# Designing a minibinder for a glycerol-3-phosphate responsive antiterminator

How do you cover an oily patch of protein when charges of both signs lie around it? This site on the glycerol-3-phosphate responsive antiterminator from Bacillota mixes phenylalanine, isoleucine, leucine and methionine with acidic and basic side chains. A binder has to fit the nonpolar surface without stranding those charges away from water.

The target sequence: MIIQNILSVISDWKTFEAFLKGAYTWCILMDFHMNFMEDLVKQLHEHNKKGIVHMDLIHGIANDQYGTQYMCQKVHADGIISTKPKAIEAAKSNQCISILRIFMIDSRSFMRSVHMASALQPDYIEVLPALLPGIVKKLHAYCDISVIGGGMIENQEDIAKCLSGGMQAVSTSHRELWESVEK

The starting design, a helical minibinder of 93 residues: SDMPDKLVMLLAGIIDINDVSDEEIDDIIDDIEESIDELDKDPKLTKEEKKILKELKKAYKKYRKGGKKYRGELKKAHRKAYRLYKKYMKKNN

The two are predicted to dock like this:
């Protein structure tokens, strides 16, 4: 399970190299071509790091059950993020951590997301945007799934609000937040 | 109150476009546009707030028709909407 409160979002080689040197163990890989994924995850594991792959944002591969199976079995991803039920189901079938990404636009999208999460039973729900007052309490009235906050985190205060609101972790691409937060 | 929650949830459109696939945008764009239309009718919002939301809707309309080449414009509109979100969150905390 994810045991840190920051997930480093990585979409380029410079940021990846910085993550390898840093204190955080868990990252989310996105915006890479599929051809690099085996090497990226191998390097993570060599540095005692864990890699979660965002299937919907990997180029050159479908975000279906087959592409997800490849990432779990051949690439050895530690977890999978996707909006797609088939990717979540494949991640669960391959003992990868499963993270359902959901967008909170309005009450209609909220209810659709709760229904989907309840049917799929992912290990985590990643909610976008991260800073939604009371969202964990609202979600937990309908399901018992751990929540990760994603998107538009700008500073340590934002992180603290998410965690105090009940989120297990937050994801951010802002490297300054990786260096200024213990662990 | 319903109004603060609706505004916060709508400003989910301040999602960093680089973190969202074209398919994901296509799945949510109708919800975003509909929510903007509902808020545009709300007398509690200022003219400045409605203008920012209208600019956001215009950016999504361009994206719907032209696809990923308009991601830059969409991101710019999102940052304007994000400033509105920050203003709201600061005043209510």
């Amino acid at each position: 399970m994810i045991i840190q409160n920051i997930l480093s979002v990585i979409s380029d080689w410079k940021t990846f190299e910085a993550f390898l040197k840093g204190a955080y163990t868990w990252c989310i890989l996105m915006d890479f071509h599929m051809n690099f994924m085996e090497d990226l995850v191998k390097q993570l594991h060599e540095h005692n790091k864990k890699g979660i792959v965002h299937m919907d944002l990997i180029h050159g591969i479908a975000n279906d059950q087959y592409g997800t199976q490849y990432m779990c079995q051949k690439v050895h991803a530690d977890g999978i993020i996707s909006t797609k039920p088939k990717a979540i189901e494949a991640a669960k079938s391959n003992q990868c951590i499963s993270i359902l990404r959901i967008f909170m636009i309005d009450s209609r999208s909220f209810m659709r997301s709760v229904h989907m999460a309840s049917a799929l039973q992912p290990d985590y729900i990643e909610v976008l945007p991260a800073l939604l007052p009371g969202i964990v309490k609202k979600l937990h009235a309908y399901c018992d799934i751990s929540v990760i906050g994603g998107g538009m985190i700008e500073n340590q205060e934002d992180i603290a609000k998410c965690l105090s609101g009940g989120m297990q972790a937050v994801s951010t691409s802002h490297r300054e937040l990786w260096e200024s937060v213990e662990k | 109150s319903d109004m603060p929650d609706k505004l916060v949830m709508l400003l989910a459109g301040i999602i960093d476009i680089n973190d969202v696939s074209d398919e994901e945008i296509d799945d949510i764009i109708d919800d975003i546009e509909e929510s903007i239309d509902e808020l545009d009718k709300d007398p509690k919002l200022t003219k400045e707030e409605k203008k920012i939301l209208k600019e956001l809707k215009k950016a999504y309309k361009k994206y719907r028709k032209g696809g990923k080449k308009y991601r830059g414009e969409l991101k710019k509109a999102h940052r304007k909407a994000y400033r509105l979100y920050k203003k709201y969150m600061k005043k209510n905390n």

All structures and binding effects here are computed, not measured, and may be mistaken. Each mutant is made from the current lead, the best design so far, and compared with it.

1. D5E has essentially no predicted effect on binding. Neither aspartate nor the longer glutamate makes steady contact with the target from this spot in the binder's first helix. The starting design remains the current lead.

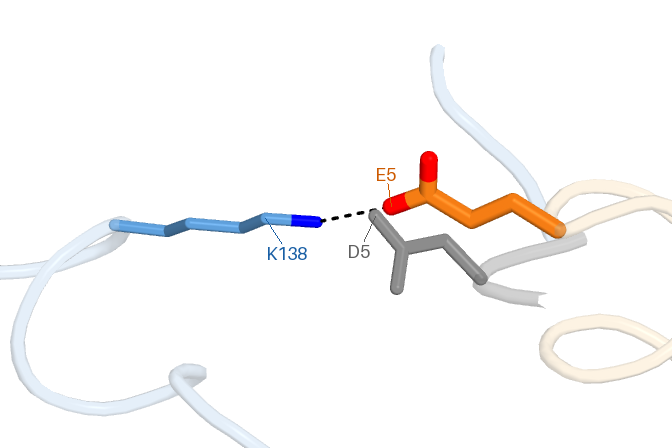
D5E beside target K138, with the old side chain in gray, the new one in orange and the target residue in blue. Only one of the repeated predictions is pictured each time, with dashes for its possible hydrogen bonds; the discussion ignores those that don't recur across predictions.

2. Y85L is computed to be unfavorable and is dropped. Y85, in the binder's fourth helix, hydrogen bonds to the backbone of target L131. Leucine's side chain cannot make that bond, which may be why the mutant has no reliable modelled position on the target.

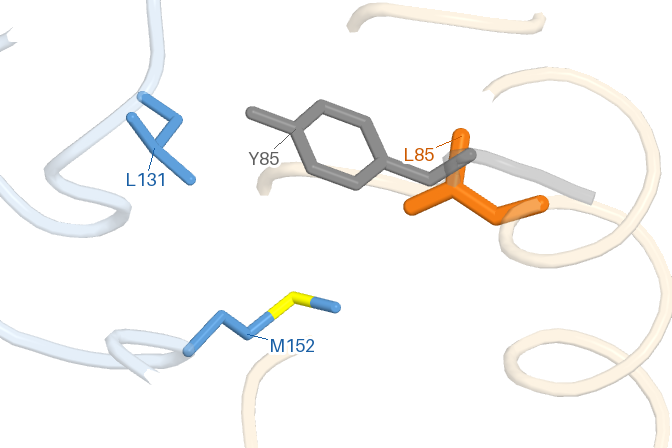
Y85L, shown with target L131 and M152.

3. D31Q leaves predicted binding about where it was and is not kept. In helix 2, the aspartate rests against target I105 and forms a salt bridge with target R112. Glutamine touches both and hydrogen bonds to the arginine, so a neutral polar group seems an adequate substitute.

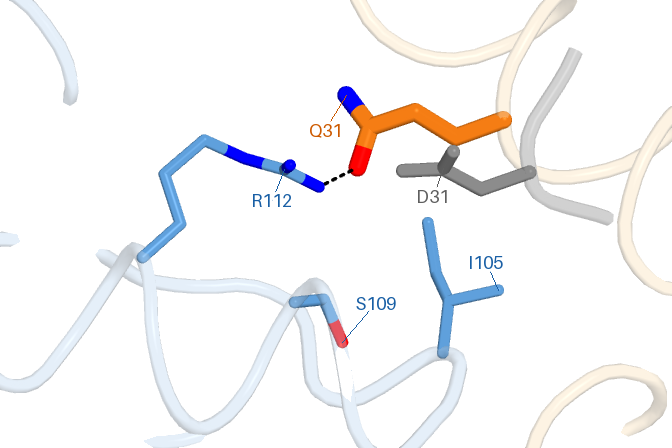
D31Q, with target I105, S109 and R112.

4. E24Y is computed to be roughly neutral, so the current lead stands. This helix 2 glutamate contacts target T83 and F103 and pairs with target R101, but also sits near the negative charge of target D56. Tyrosine keeps the packing while shedding both attraction and repulsion, which may offset each other. Binder S21 and I28 also lose touch with target L57 and F103, respectively.

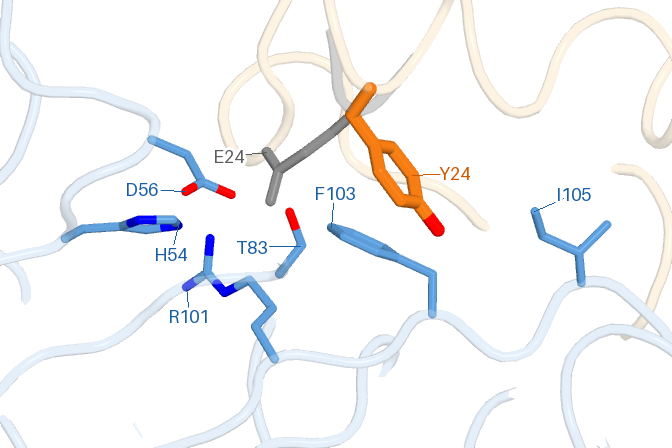
E24Y among target H54, D56, T83, R101, F103 and I105.

5. E24A/E34Y brings a predicted gain and becomes the current lead. Of the glutamate's target partners, A24 keeps only F103, giving up the R101 salt bridge but escaping D56. Farther along helix 2, Y34 lies against target R108 as E34 did, without the salt bridge. Binder E38 also loses its pairing with that arginine, and binder S21 leaves target L57. Relief of repulsion without added bulk may help, but neither replacement is tested alone, so neither can take the credit.

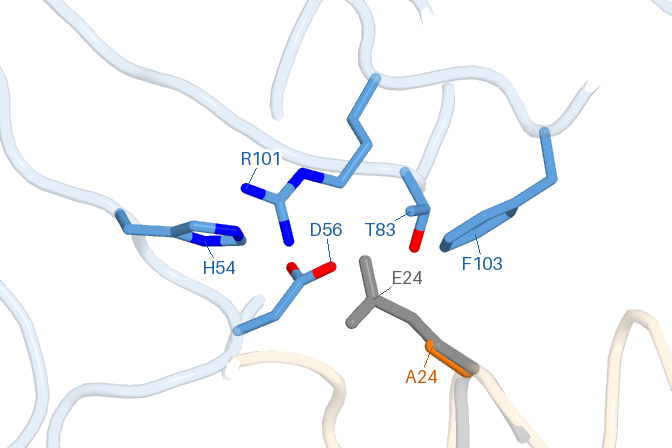
The E24A replacement, with target H54, D56, T83, R101 and F103.

6. The M3R mutant is predicted to bind more tightly and takes over as the current lead. Neither side chain steadily touches the target from this loop near the binder's N-terminus. A hydrogen bond appears elsewhere, between binder S35 and target D106, but the local contacts do not explain the gain.

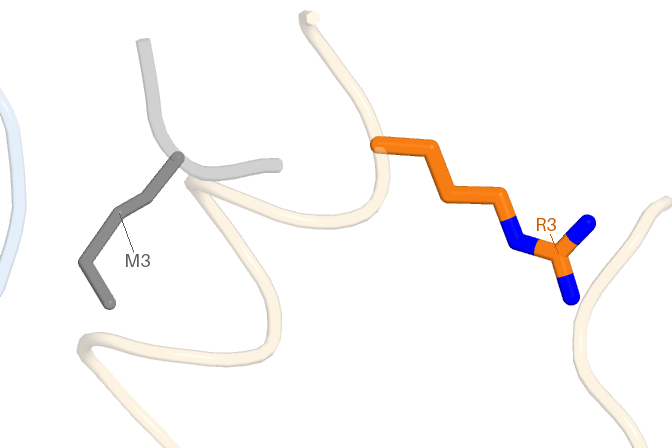
M3R, with the old binder laid onto the new pose and no target residue near enough to draw.

7. For D16V, the predicted effect is strongly negative, and the aspartate stays. In its binder loop, D16 touches target M152, whereas valine also reaches target F103, L128, P129 and G151. However, the binder shifts: its D19 loses a backbone hydrogen bond to target R101, its S21 leaves target D56, and its S35 touches target D106 without hydrogen bonding. The extra nonpolar contact seems to come at the expense of the wider fit.

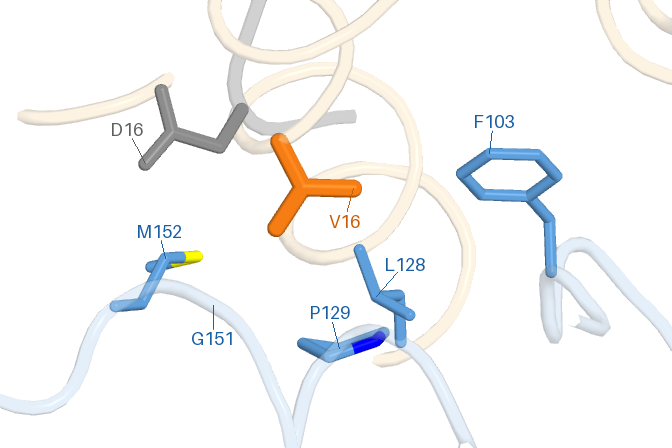
D16V, with target F103, L128, P129, G151 and M152.

8. I15G produces a large predicted gain and is carried forward. By this stage the loop isoleucine only grazes target M152, and glycine just brushes target L128, P129 and M152. Elsewhere, binder I14, D31 and K86 settle against target F103, I105 and L131, respectively, while binder D16 leaves target M152 and binder S35 loses its hydrogen bond to target D106. Glycine's small size and backbone freedom may let the surrounding residues seat better.

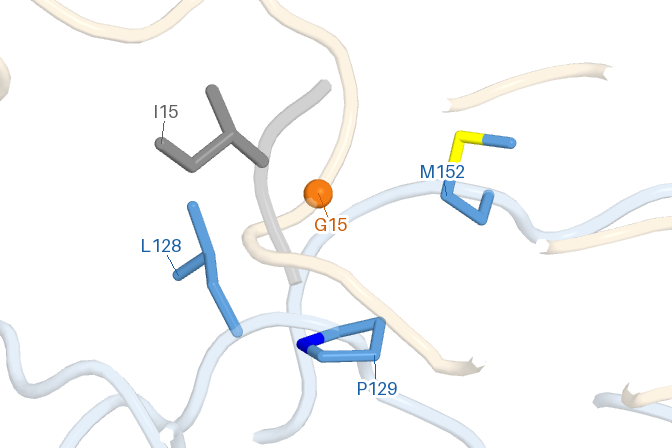
I15G, alongside target L128, P129 and M152.

9. L10N/S35L is computed to be highly unfavorable and is discarded. In helix 1, L10 skims target I105, while asparagine presses against both I105 and its neighbor D106. In helix 2, S35 lightly touches those same target residues, while leucine grazes only I105. Binder I14 also comes off target F103. Burying a polar amide beside isoleucine could be costly, but the replacements cannot be judged separately.

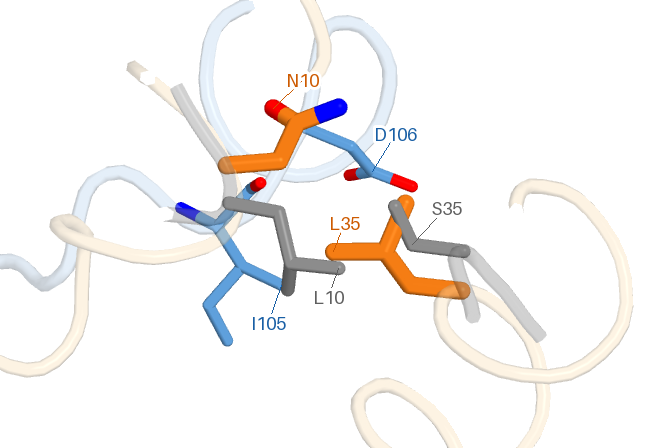
L10N/S35L, with target I105 and D106.

10. With V20Y, the binder is predicted to bind much more weakly, so valine is retained. Both residues contact target F103 from the loop before helix 2. With tyrosine, binder I14 loses that ring and binder D19 moves from target M30 to L128. The bulkier side chain probably disturbs the loop, and a new hydrogen bond from binder Y82 to target E154 does not appear to compensate.

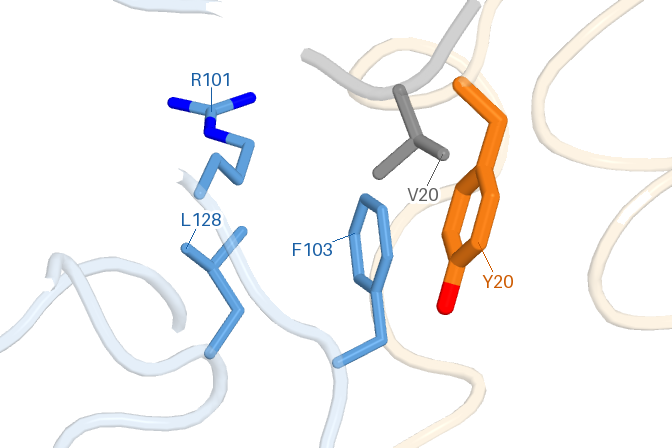
V20Y, shown with target R101, F103 and L128.

11. S35R gives a large predicted loss and is set aside. Where serine only brushes target I105 and D106, arginine lies against D106 without forming a salt bridge, and binder D31 loses contact with target I105. Limited room is a plausible reason, and would also fit the mutant containing S35L.

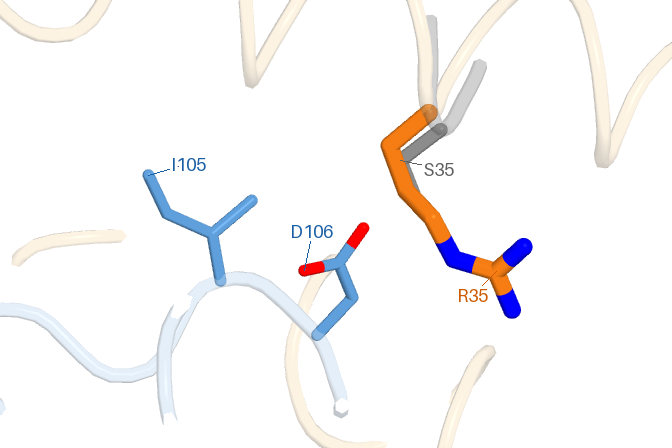
S35R, next to target I105 and D106.

12. The predicted effect of Y85E is sharply negative, and the current lead is unchanged. Tyrosine's hydrogen bond to the backbone of target L131 again gives way to a complex that cannot be modelled with confidence. Since neither nonpolar leucine nor charged glutamate substitutes, the position probably needs tyrosine's reach and hydrogen-donating hydroxyl.

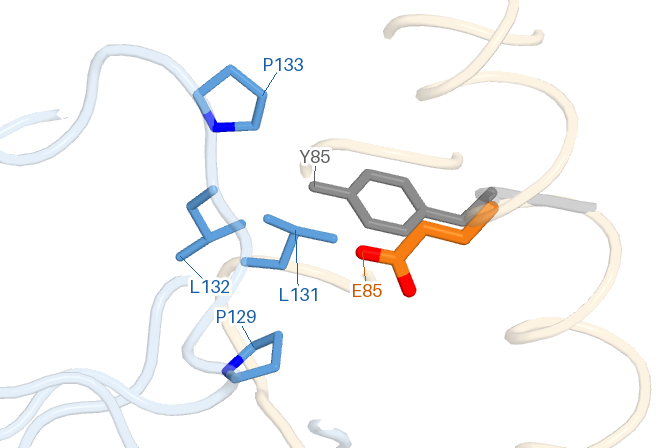
Y85E laid onto the earlier design's pose, with target P129, L131, L132 and P133.

13. M89Y makes little difference to predicted binding and is not adopted. In helix 4, tyrosine preserves methionine's contacts with target L131 and P133 and adds target K161, while binder N93 also meets P133. The larger footprint brings no apparent benefit.

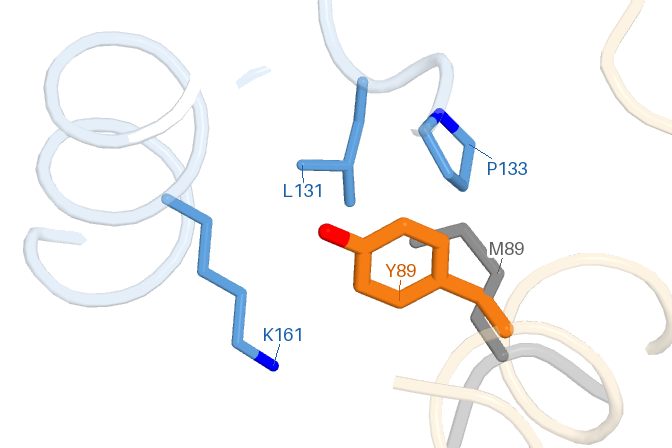
M89Y, with target L131, P133 and K161.

14. M9L comes out about even in the prediction, so methionine stays. Either side chain nestles against target M104, I105 and D106 from helix 1, although in the mutant binder M89 loses contact with target L131. A similarly sized nonpolar residue seems to do the same job.

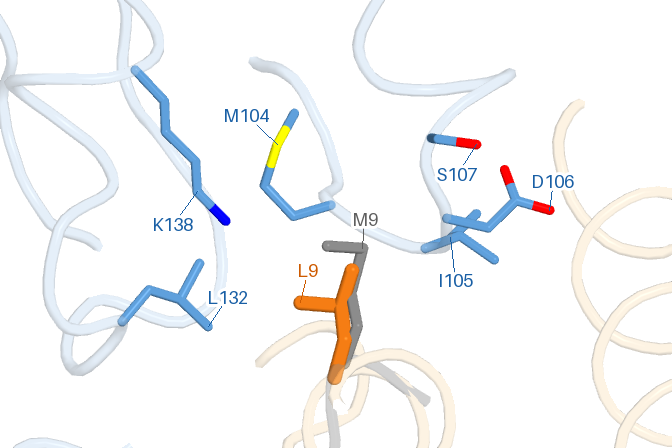
M9L among target M104, I105, D106, S107, L132 and K138.

15. D19V/V20D is predicted to bind far more weakly and is rejected. In the current lead's loop, D19 touches target M30 and makes a backbone hydrogen bond to target R101, while V20 covers target F103. The mutant has no dependable pose from which to read new contacts. Putting a carboxylate against the phenyl ring is a likely penalty, though either replacement could contribute.

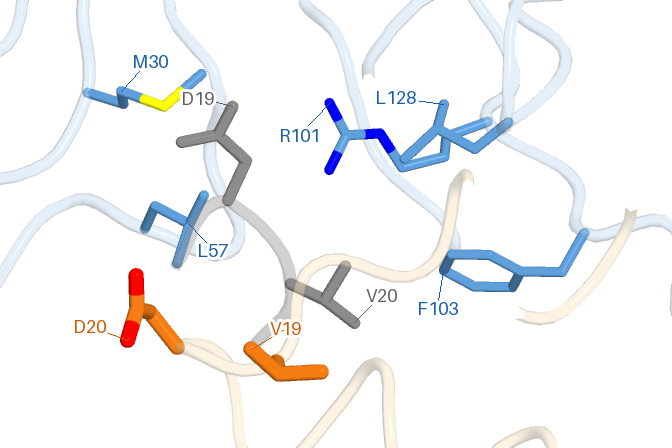
D19V/V20D laid onto the earlier design's pose, with target M30, L57, R101, F103 and L128.

16. D27E results in a predicted loss and is not kept. Both acids form a salt bridge from helix 2 to target K84, so the contacts leave the difference unexplained. Glutamate's longer, more flexible side chain may cost more to hold in place.

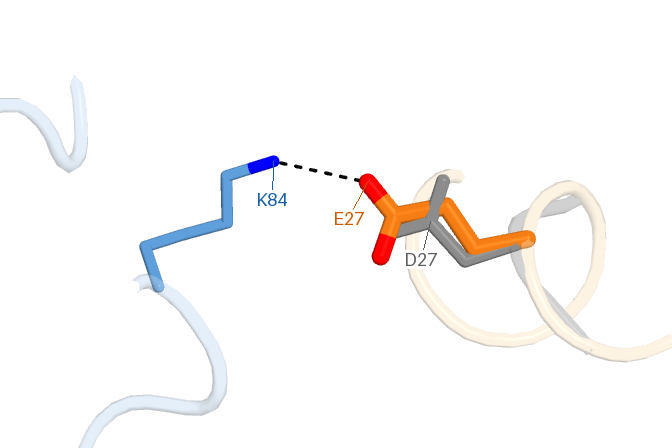
D27E, shown with target K84.

The best design overall is M3R/I15G/E24A/E34Y. It is predicted to bind far more tightly than the starting design, and its interface is modelled with confidence.

Its sequence: SDRPDKLVMLLAGIGDINDVSDEAIDDIIDDIEYSIDELDKDPKLTKEEKKILKELKKAYKKYRKGGKKYRGELKKAHRKAYRLYKKYMKKNN

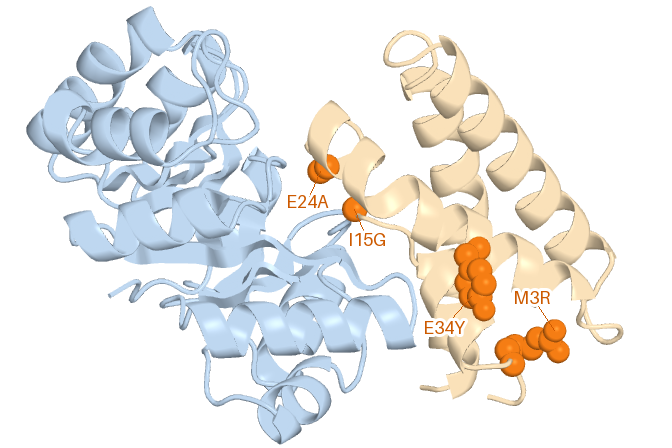
The final complex, with the target in pale blue, the binder in pale orange and the side chains that differ from the start as orange spheres.

So what does this target want? The predictions favor nonpolar cover for target F103 and I105, supplied by binder I14, V20, A24, I28 and I32, with methionine or leucine at binder position 9. They also favor glycine at binder position 15 and, for unclear reasons, arginine at 3. Binder A24 and Y34 are supported only as a pair.

Around that core, the preferred binder keeps Y85 for the backbone of target L131, aspartate at 27 for target K84, aspartate or glutamine at 31 for target R112, and methionine or tyrosine at 89 for target P133. The predictions argue against giving up Y85, lengthening D27, or placing valine at binder position 16, tyrosine at 20 or arginine at 35. They likewise disfavor the pairs L10N/S35L and D19V/V20D. At this site, a side chain that lets its neighbors fit appears to be worth more than one that simply touches more of the target.